Biochemist: A phenylalanine heads a run of aromatic residues in a loop of our target, a bacterial cupin type-2 domain-containing protein. What does a minibinder need there?

The target sequence is: MDPKHGNLFADVPVGAPDEIFQPLLERKGLKIERIISNGQASPPGFWYDSPQDEWVMVVSGSAGIECEGDTAPRVMRPGDWLHVPAHCRHRVAWTDGGEPTVWLAVHCDAA

The starting binder is: DAALVASYRRALRRVERALASGESRIPPLDDGASGKSIIEADENWSPSQYKRVIRHLRELLALQ

The two are predicted to dock like this:
């Protein structure tokens, strides 16, 4: 199997109407993906609730992530990361309205 | 858990139908196991918001 490489800042569309999810590595129990948001967010009343752990970092742009029980979204700026344990309900409250938000997300089976 | 899978499939079909028909309101749906709402109703979901939910439900089903 040949090595693969890339750059998270390469080929980032501006103003795309839908978010772009790009798998970087995927195998049983593990997925690493780049996500590009252009102002998209979770709908009101929707909570993600996954049996996998998620580790997510904002690489550029900005976003607000709300975990169940929070009083306000947690603001994520470039370099900020968050570990969302399995079954911790969460949602993306907003993403930057003026520039693309680039995320690096890792999903893995819980211990 | 067959009950949980059935709940996710039902939720997925409902959200896919709403996106296709242009409905703005989705009734609350739970996960069948915890009794917590997966979806609370809202009148103004955009197509991209529906697609987020569809993606999540498909990922949950794939993990079963």
């Amino acid at each position: 199997m040949d090595p693969k490489h890339g750059n998270l800042f390469a080929d980032v569309p501006v103003g795309a109407p839908d978010e772009i999810f790009q798998p970087l590595l995927e195998r049983k129990g593990l997925k690493i993906e780049r996500i590009i948001s252009n102002g998209q967010a979770s709908p009101p009343g929707f909570w993600y609730d996954s049996p996998q752990d998620e580790w997510v970092m904002v690489v550029s742009g900005s976003a607000g992530i709300e975990c169940e029980g929070d009083t306000a979204p947690r603001v994520m700026r470039p370099g900020d990361w968050l570990h969302v344990p399995a079954h911790c309900r969460h949602r993306v409250a907003w993403t930057d309205g003026g520039e693309p938000t680039v995320w690096l997300a890792v999903h893995c089976d819980a211990a | 858990d067959a009950a949980l899978v059935a709940s996710y499939r039902r939720a997925l079909r409902r959200v896919e139908r709403a996106l296709a028909s242009g409905e703005s309101r989705i009734p609350p749906l739970d996960d069948g196991a915890s009794g917590k709402s997966i979806i609370e109703a809202d009148e103004n979901w955009s197509p991209s918001q529906y697609k987020r939910v569809i993606r999540h439900l498909r990922e949950l089903l794939a993990l079963q």

Structural biologist: Every structure here, like every gain, loss or lack of change, is computed rather than measured. Each mutant carries edits to the binder and is compared with the baseline, the best design so far.

Biochemist: Take E59D/L60E, in the binder's second helix. Glu59 forms a salt bridge with target Lys31, and Leu60 rests on target Ser50.

Structural biologist: Predicted binding is reduced, and no reliable pose emerges. The shorter aspartate may reach the lysine poorly, while glutamate puts a charge where leucine provided nonpolar packing.

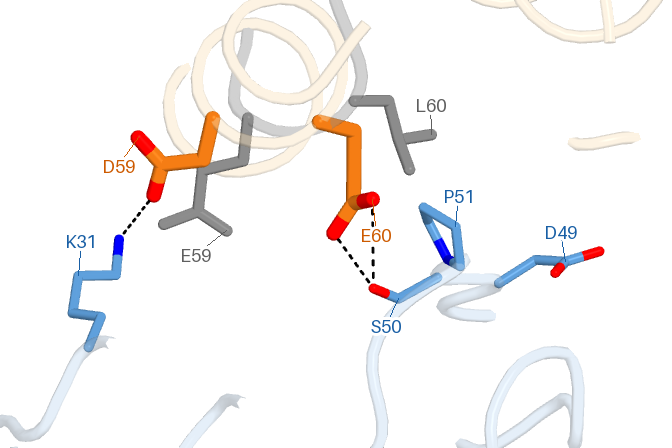
E59D/L60E near target Lys31 and Ser50, with old side chains gray, new ones orange and target residues blue. Dashes in these pictures mark polar contacts in a single prediction; the description keeps to bonds found in a majority of the models.

Biochemist: What about E40D/L60M? Besides Leu60, it changes Glu40 in the binder's loop, whose backbone hydrogen-bonds to that of target Gly45.

Structural biologist: Predicted binding is essentially unchanged. Asp40 keeps that bond, hydrogen-bonds to target Trp47 and pairs with target Arg89, while Met60 also reaches target Pro51. Binder Lys36 loses its contacts, perhaps offsetting those gains.

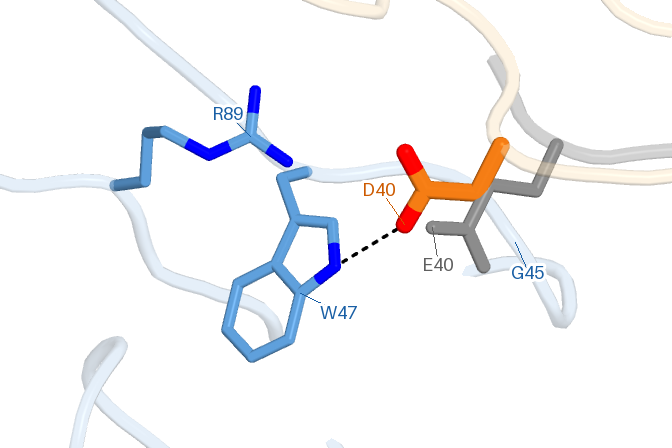
E40D beside target Gly45, Trp47 and Arg89.

Biochemist: In S7Q/K36R, first-helix Ser7 has no steady partner, while loop Lys36 pairs with target Glu68 and lies against target Arg89.

Structural biologist: The edits are predicted to leave binding about the same. Gln7 stays uninvolved, and Arg36 reproduces lysine's contacts, including its closeness to another positive charge.

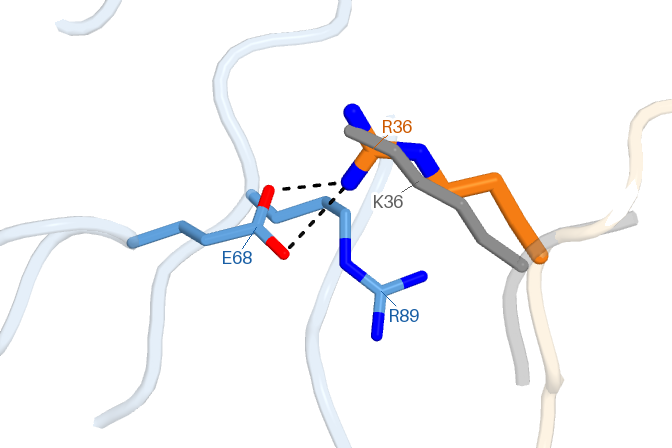
K36R with target Glu68 and Arg89.

Biochemist: And R9E/S37V? Arg9 makes no lasting contact from the first helix, but loop Ser37 has a backbone hydrogen bond to target Arg89.

Structural biologist: Predicted binding hardly moves. Neither new residue engages the target, so that bond looks dispensable here.

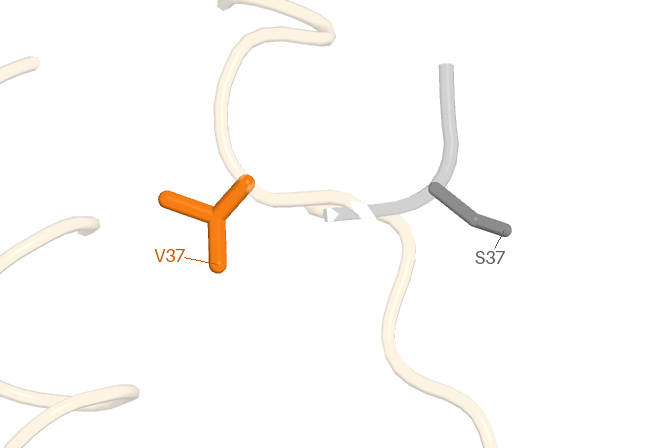
S37V, with the old binder laid onto the new pose and no target residue close enough to draw.

Biochemist: D42G/S48A/R55G changes the unengaged loop residue Asp42 and two second-helix residues. Ser48 grazes target Pro17 and Asp18; Arg55 lies on target Phe21 and pairs with target Glu33.

Structural biologist: This is predicted to weaken binding greatly, leaving no dependable pose. Glycine removes arginine's packing and charge and can destabilize a helix, so I suspect R55G, although it isn't isolated.

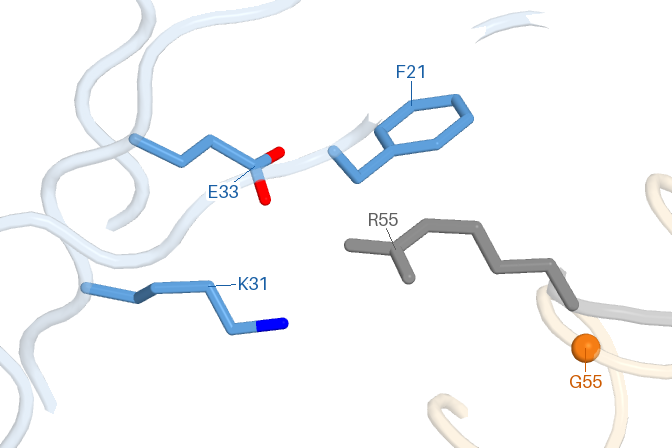
R55G near target Phe21, Lys31 and Glu33.

Biochemist: How does E40P/E59I/L63V fare? Glu40 bonds to target Gly45, Glu59 pairs with target Lys31, and Leu63, near the helix end, touches target Pro51 and Gln52.

Structural biologist: It is predicted to diminish binding, and the binder's placement becomes uncertain. Proline lacks a backbone hydrogen-bond donor, isoleucine cannot form a salt bridge, and valine has less reach; any could contribute.

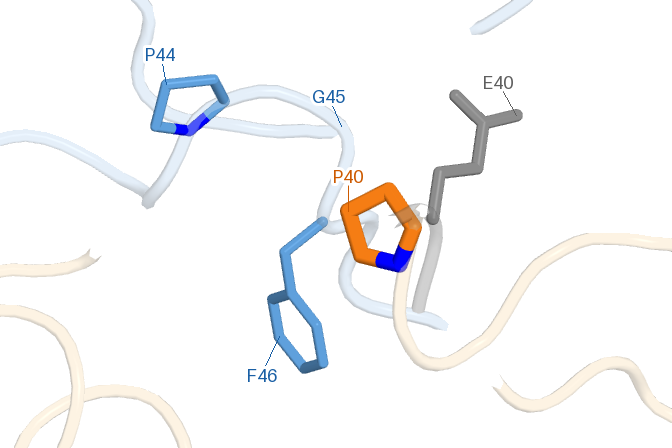
E40P beside target Pro44, Gly45 and Phe46.

Biochemist: In S34T/R52V, loop Ser34 has no steady contact. Helical Arg52 pairs with target Glu19, touches target Ala41 and Val92, and hydrogen-bonds to target Tyr48.

Structural biologist: Predicted binding is improved, and both edits enter the baseline. Val52 simply rests against target Tyr48, Thr34 stays unengaged, and binder Lys36 loses its contacts. Those losses don't explain a gain, but a compact nonpolar residue may be cheaper to bury here than arginine.

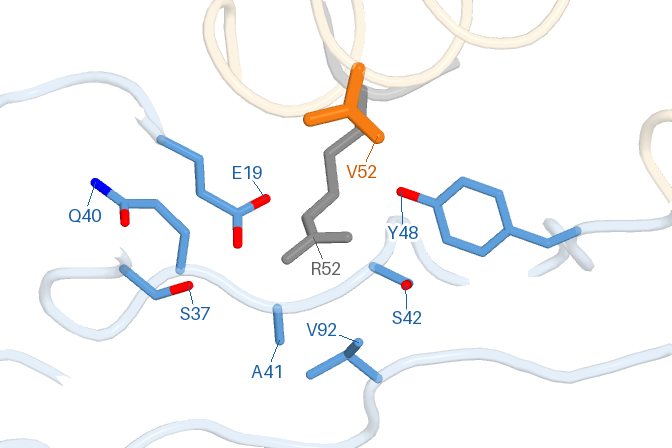
R52V among target Glu19, Ala41, Tyr48 and Val92.

Biochemist: Q49V/L63N edits both ends of that helix, where Gln49 touches target Pro43 and Leu63 meets target Pro51 and Gln52.

Structural biologist: Predicted binding is sharply reduced, with no trustworthy pose. Polar asparagine may cover proline poorly, and valine may suit the helix less than glutamine does.

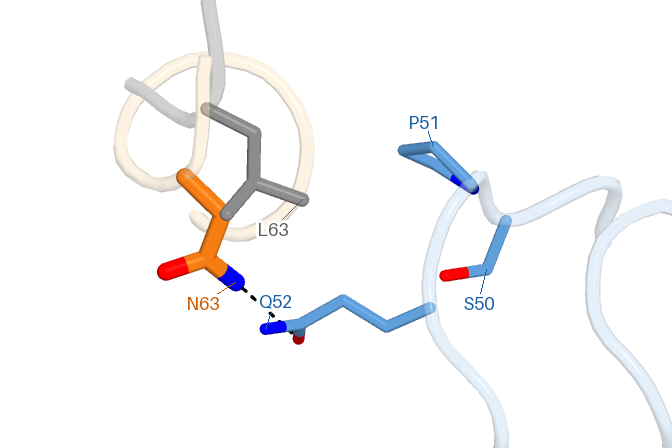
L63N with target Ser50, Pro51 and Gln52.

Biochemist: What of E40Q/W45Y/Q49E? In this baseline, Glu40 bonds to target Gly45 and Trp47 and pairs with target Arg89, close to target Glu68. Loop Trp45 and Gln49 both touch target Pro43, and Trp45 bonds to the backbone of target Pro44.

Structural biologist: Together they are predicted to boost binding greatly, and all three are carried forward. Gln40 keeps the hydrogen bonds, giving up the salt bridge but also the likely repulsion from target Glu68. Tyr45 keeps its bond and adds packing against target Pro44, while Glu49 still touches target Pro43. Binder Ser48 gains a hydrogen bond to target Asp18, and binder Val52 meets target Phe46. The overall fit may be better, but no single edit can take the credit.

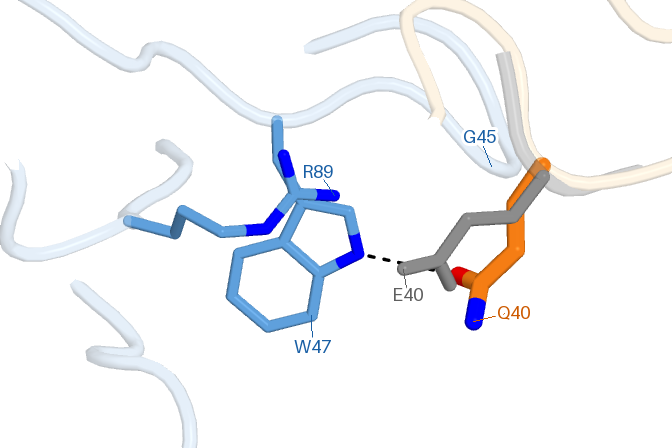
E40Q beside target Gly45, Trp47 and Arg89.

Biochemist: In E43L/S48K, loop Glu43 leans on target Pro44, and Ser48 hydrogen-bonds to target Asp18 and the backbone of target Pro17.

Structural biologist: The pair is predicted to diminish binding severely. Leu43 keeps the packing, but Lys48 merely touches target Pro17, and binder Lys51 loses its salt bridge to target Asp18. Lysine is probably too long to replace serine's close bonds.

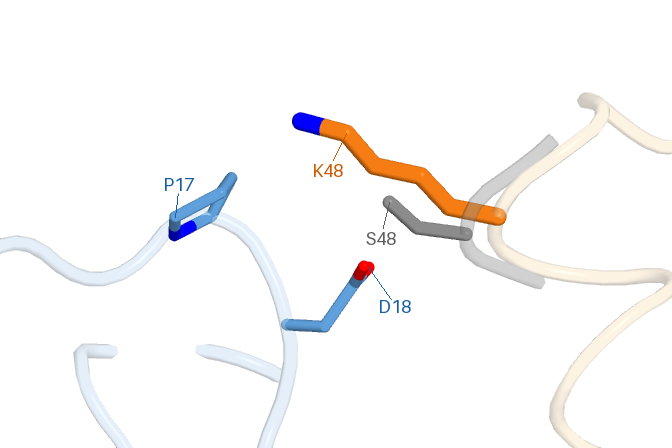
S48K with target Pro17 and Asp18.

Biochemist: And H56S/E59S? Helical His56 sits against target Phe46 and Tyr48 and bonds to the backbone of target Asp49; Glu59 pairs with target Lys31.

Structural biologist: Predicted binding is greatly reduced, and the pose is unresolved. Serines seem too small to cover the rings or reach the lysine.

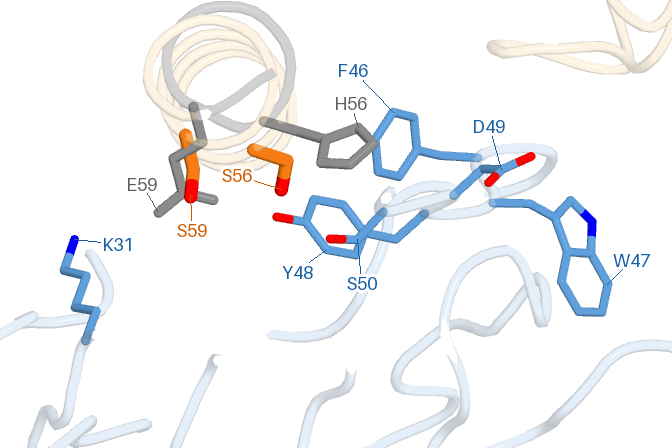
H56S/E59S near target Lys31, Phe46, Tyr48 and Asp49.

Biochemist: E49I/V52I/H56S changes that histidine along with Glu49, on target Pro43, and Val52, on target Pro43 and Phe46.

Structural biologist: It is predicted to weaken binding substantially, again without a reliable pose. The shared H56S suggests that the ring matters, though it never changes alone.

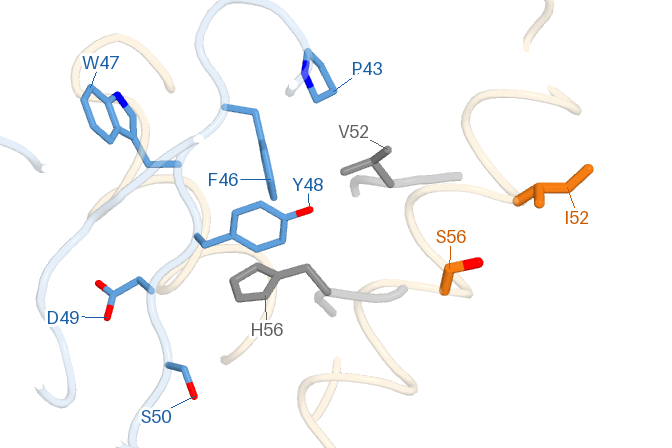
H56S and V52I near target Pro43, Phe46 and Tyr48, with the mutant laid onto the earlier design's pose.

Biochemist: What happens with Q40W/E49W? Gln40 bonds to target Gly45 and Trp47, and Glu49 touches target Pro43.

Structural biologist: Predicted binding falls steeply. Trp49 spreads over target Pro43 and Pro44, but Trp40 has no steady contact, and binder Ser37 loses its bond to target Arg89. Bulk at position 40 may displace the binder's loop.

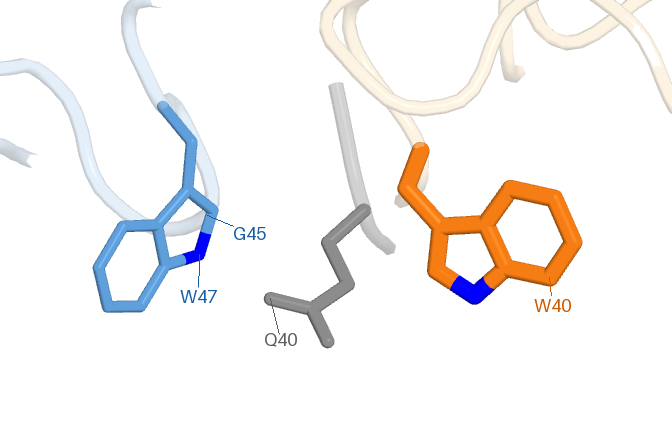
Q40W with target Gly45 and Trp47.

Biochemist: Q40F/L63V replaces the same glutamine, plus the leucine on target Pro51 and Gln52.

Structural biologist: This is predicted to diminish binding. Val63 retains leucine's partners, whereas Phe40 disengages, which points toward the lost glutamine bonds.

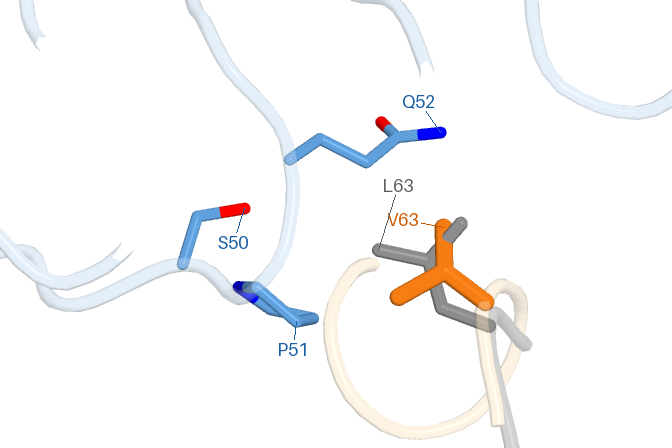
L63V beside target Ser50, Pro51 and Gln52.

Biochemist: How about V53A/R55Q? Helical Val53 touches target Phe46, and Arg55 meets target Phe21 and Glu33.

Structural biologist: Predicted binding is much reduced, with no convincing placement. Alanine offers less nonpolar surface and glutamine cannot keep the salt bridge, so either may be responsible.

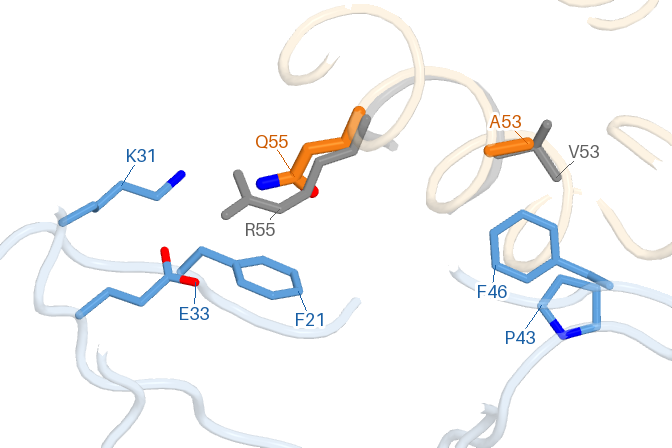
V53A/R55Q near target Phe21, Glu33 and Phe46, with the mutant laid onto the earlier design's pose.

Biochemist: Y45F/R55K changes that arginine and Tyr45, which covers target Pro43 and Pro44 and bonds to the latter's backbone.

Structural biologist: These edits are predicted to weaken binding sharply. Phe45, lacking the hydroxyl, keeps only target Pro43. Lys55 stays on target Phe21 and near the positive target Lys31, but loses the salt bridge. Charge alone apparently cannot reproduce arginine's reach and geometry.

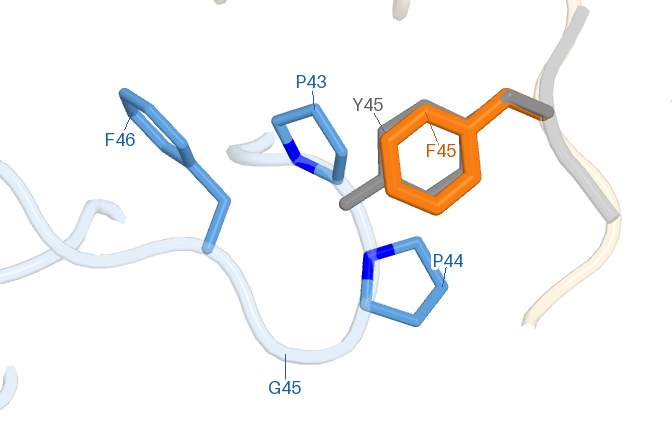
Y45F with target Pro43 and Pro44.

Biochemist: In K36N/H56Y, Lys36 now only brushes target Asp49 and Arg89, while His56 lies against target Phe46, Tyr48 and Asp49.

Structural biologist: The mutant is predicted to strengthen binding and becomes the baseline. Asn36 hydrogen-bonds to target Asp49, and Tyr56 keeps the aromatic packing and the bond to that aspartate's backbone. The new bond, the larger ring or both may help.

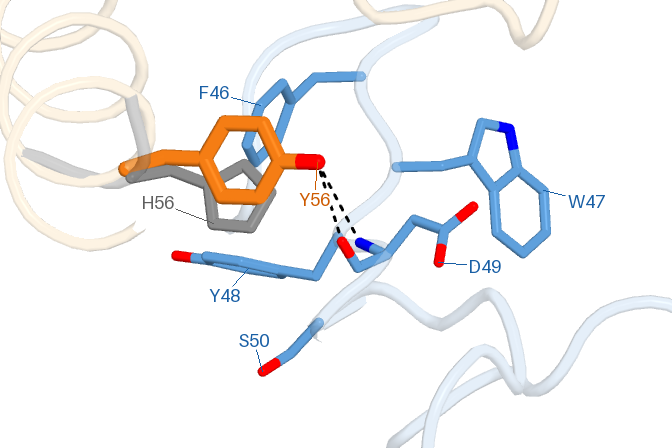
H56Y among target Phe46, Tyr48 and Asp49.

Biochemist: And V53M/R55H, with Val53 still on target Phe46 and Arg55 on target Phe21 and Glu33?

Structural biologist: Predicted binding is heavily reduced. His55 keeps the phenylalanine contact but not the salt bridge. Met53 adds target Pro43, yet the binder's loop loses contacts with target Gly45, Phe46 and Arg89, perhaps because methionine crowds it.

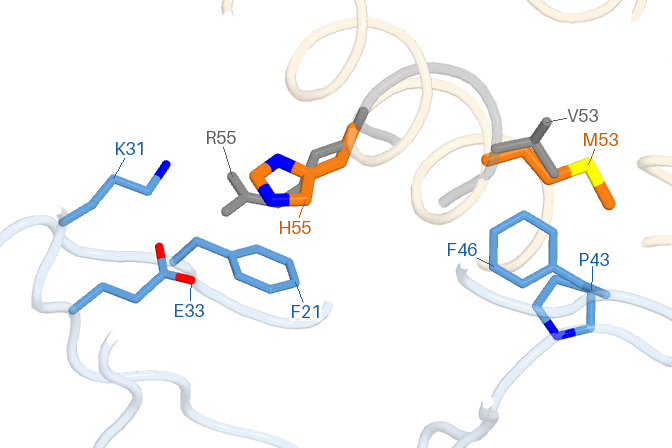
V53M/R55H near target Phe21, Glu33, Pro43 and Phe46.

Biochemist: What about N36R/Q40E? Asn36 bonds to target Asp49, and Gln40 to target Gly45 and Trp47.

Structural biologist: It is predicted to diminish binding greatly, and no clear pose remains. Arginine at 36 and glutamate at 40 are tolerated together in an earlier mutant, so context seems to matter. Here, charges near target Glu68 and Arg89 may be poor substitutes for neutral hydrogen bonds.

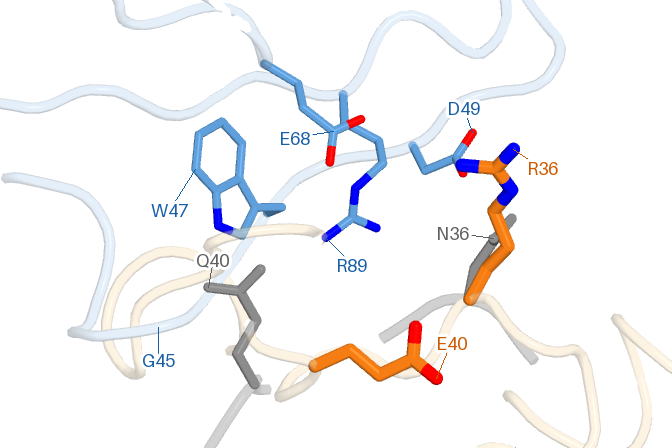
N36R/Q40E near target Trp47, Asp49, Glu68 and Arg89, with the mutant laid onto the earlier design's pose.

Biochemist: Which design comes out best overall?

Structural biologist: The one carrying S34T/K36N/E40Q/W45Y/Q49E/R52V/H56Y. Its predicted binding is greatly improved over the start, and its interface is modelled with confidence.

Its sequence is: DAALVASYRRALRRVERALASGESRIPPLDDGATGNSIIQADENYSPSEYKVVIRYLRELLALQ

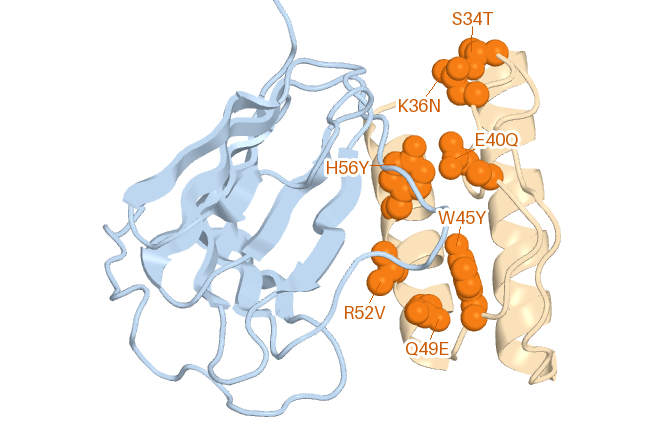
The whole final complex, with the target pale blue, the binder pale orange and side chains that differ from the start as orange spheres.

Biochemist: So what does this target want from a binder?

Structural biologist: The predictions favor covering the target's loop from Pro43 to Asp49 with compact nonpolar residues and hydrogen-bonding rings: valines at binder positions 52 and 53, and tyrosines at 45 and 56. In the binder's loop, they favor neutral amides, with Asn36 bonding to target Asp49 and Gln40 to target Gly45 and Trp47.

Along the helix, they favor keeping small Ser48 and positive Lys51 for target Asp18, Arg55 for target Phe21 and Glu33, Glu59 for target Lys31, and nonpolar Leu63 for target Pro51. Because the edits come in groups, these individual preferences are inferences. The predictions argue against aromatics or proline at binder position 40, losing the hydrogen-bond donor at 45, a long side chain at 48, serine at 56, and replacing Arg55, even with lysine.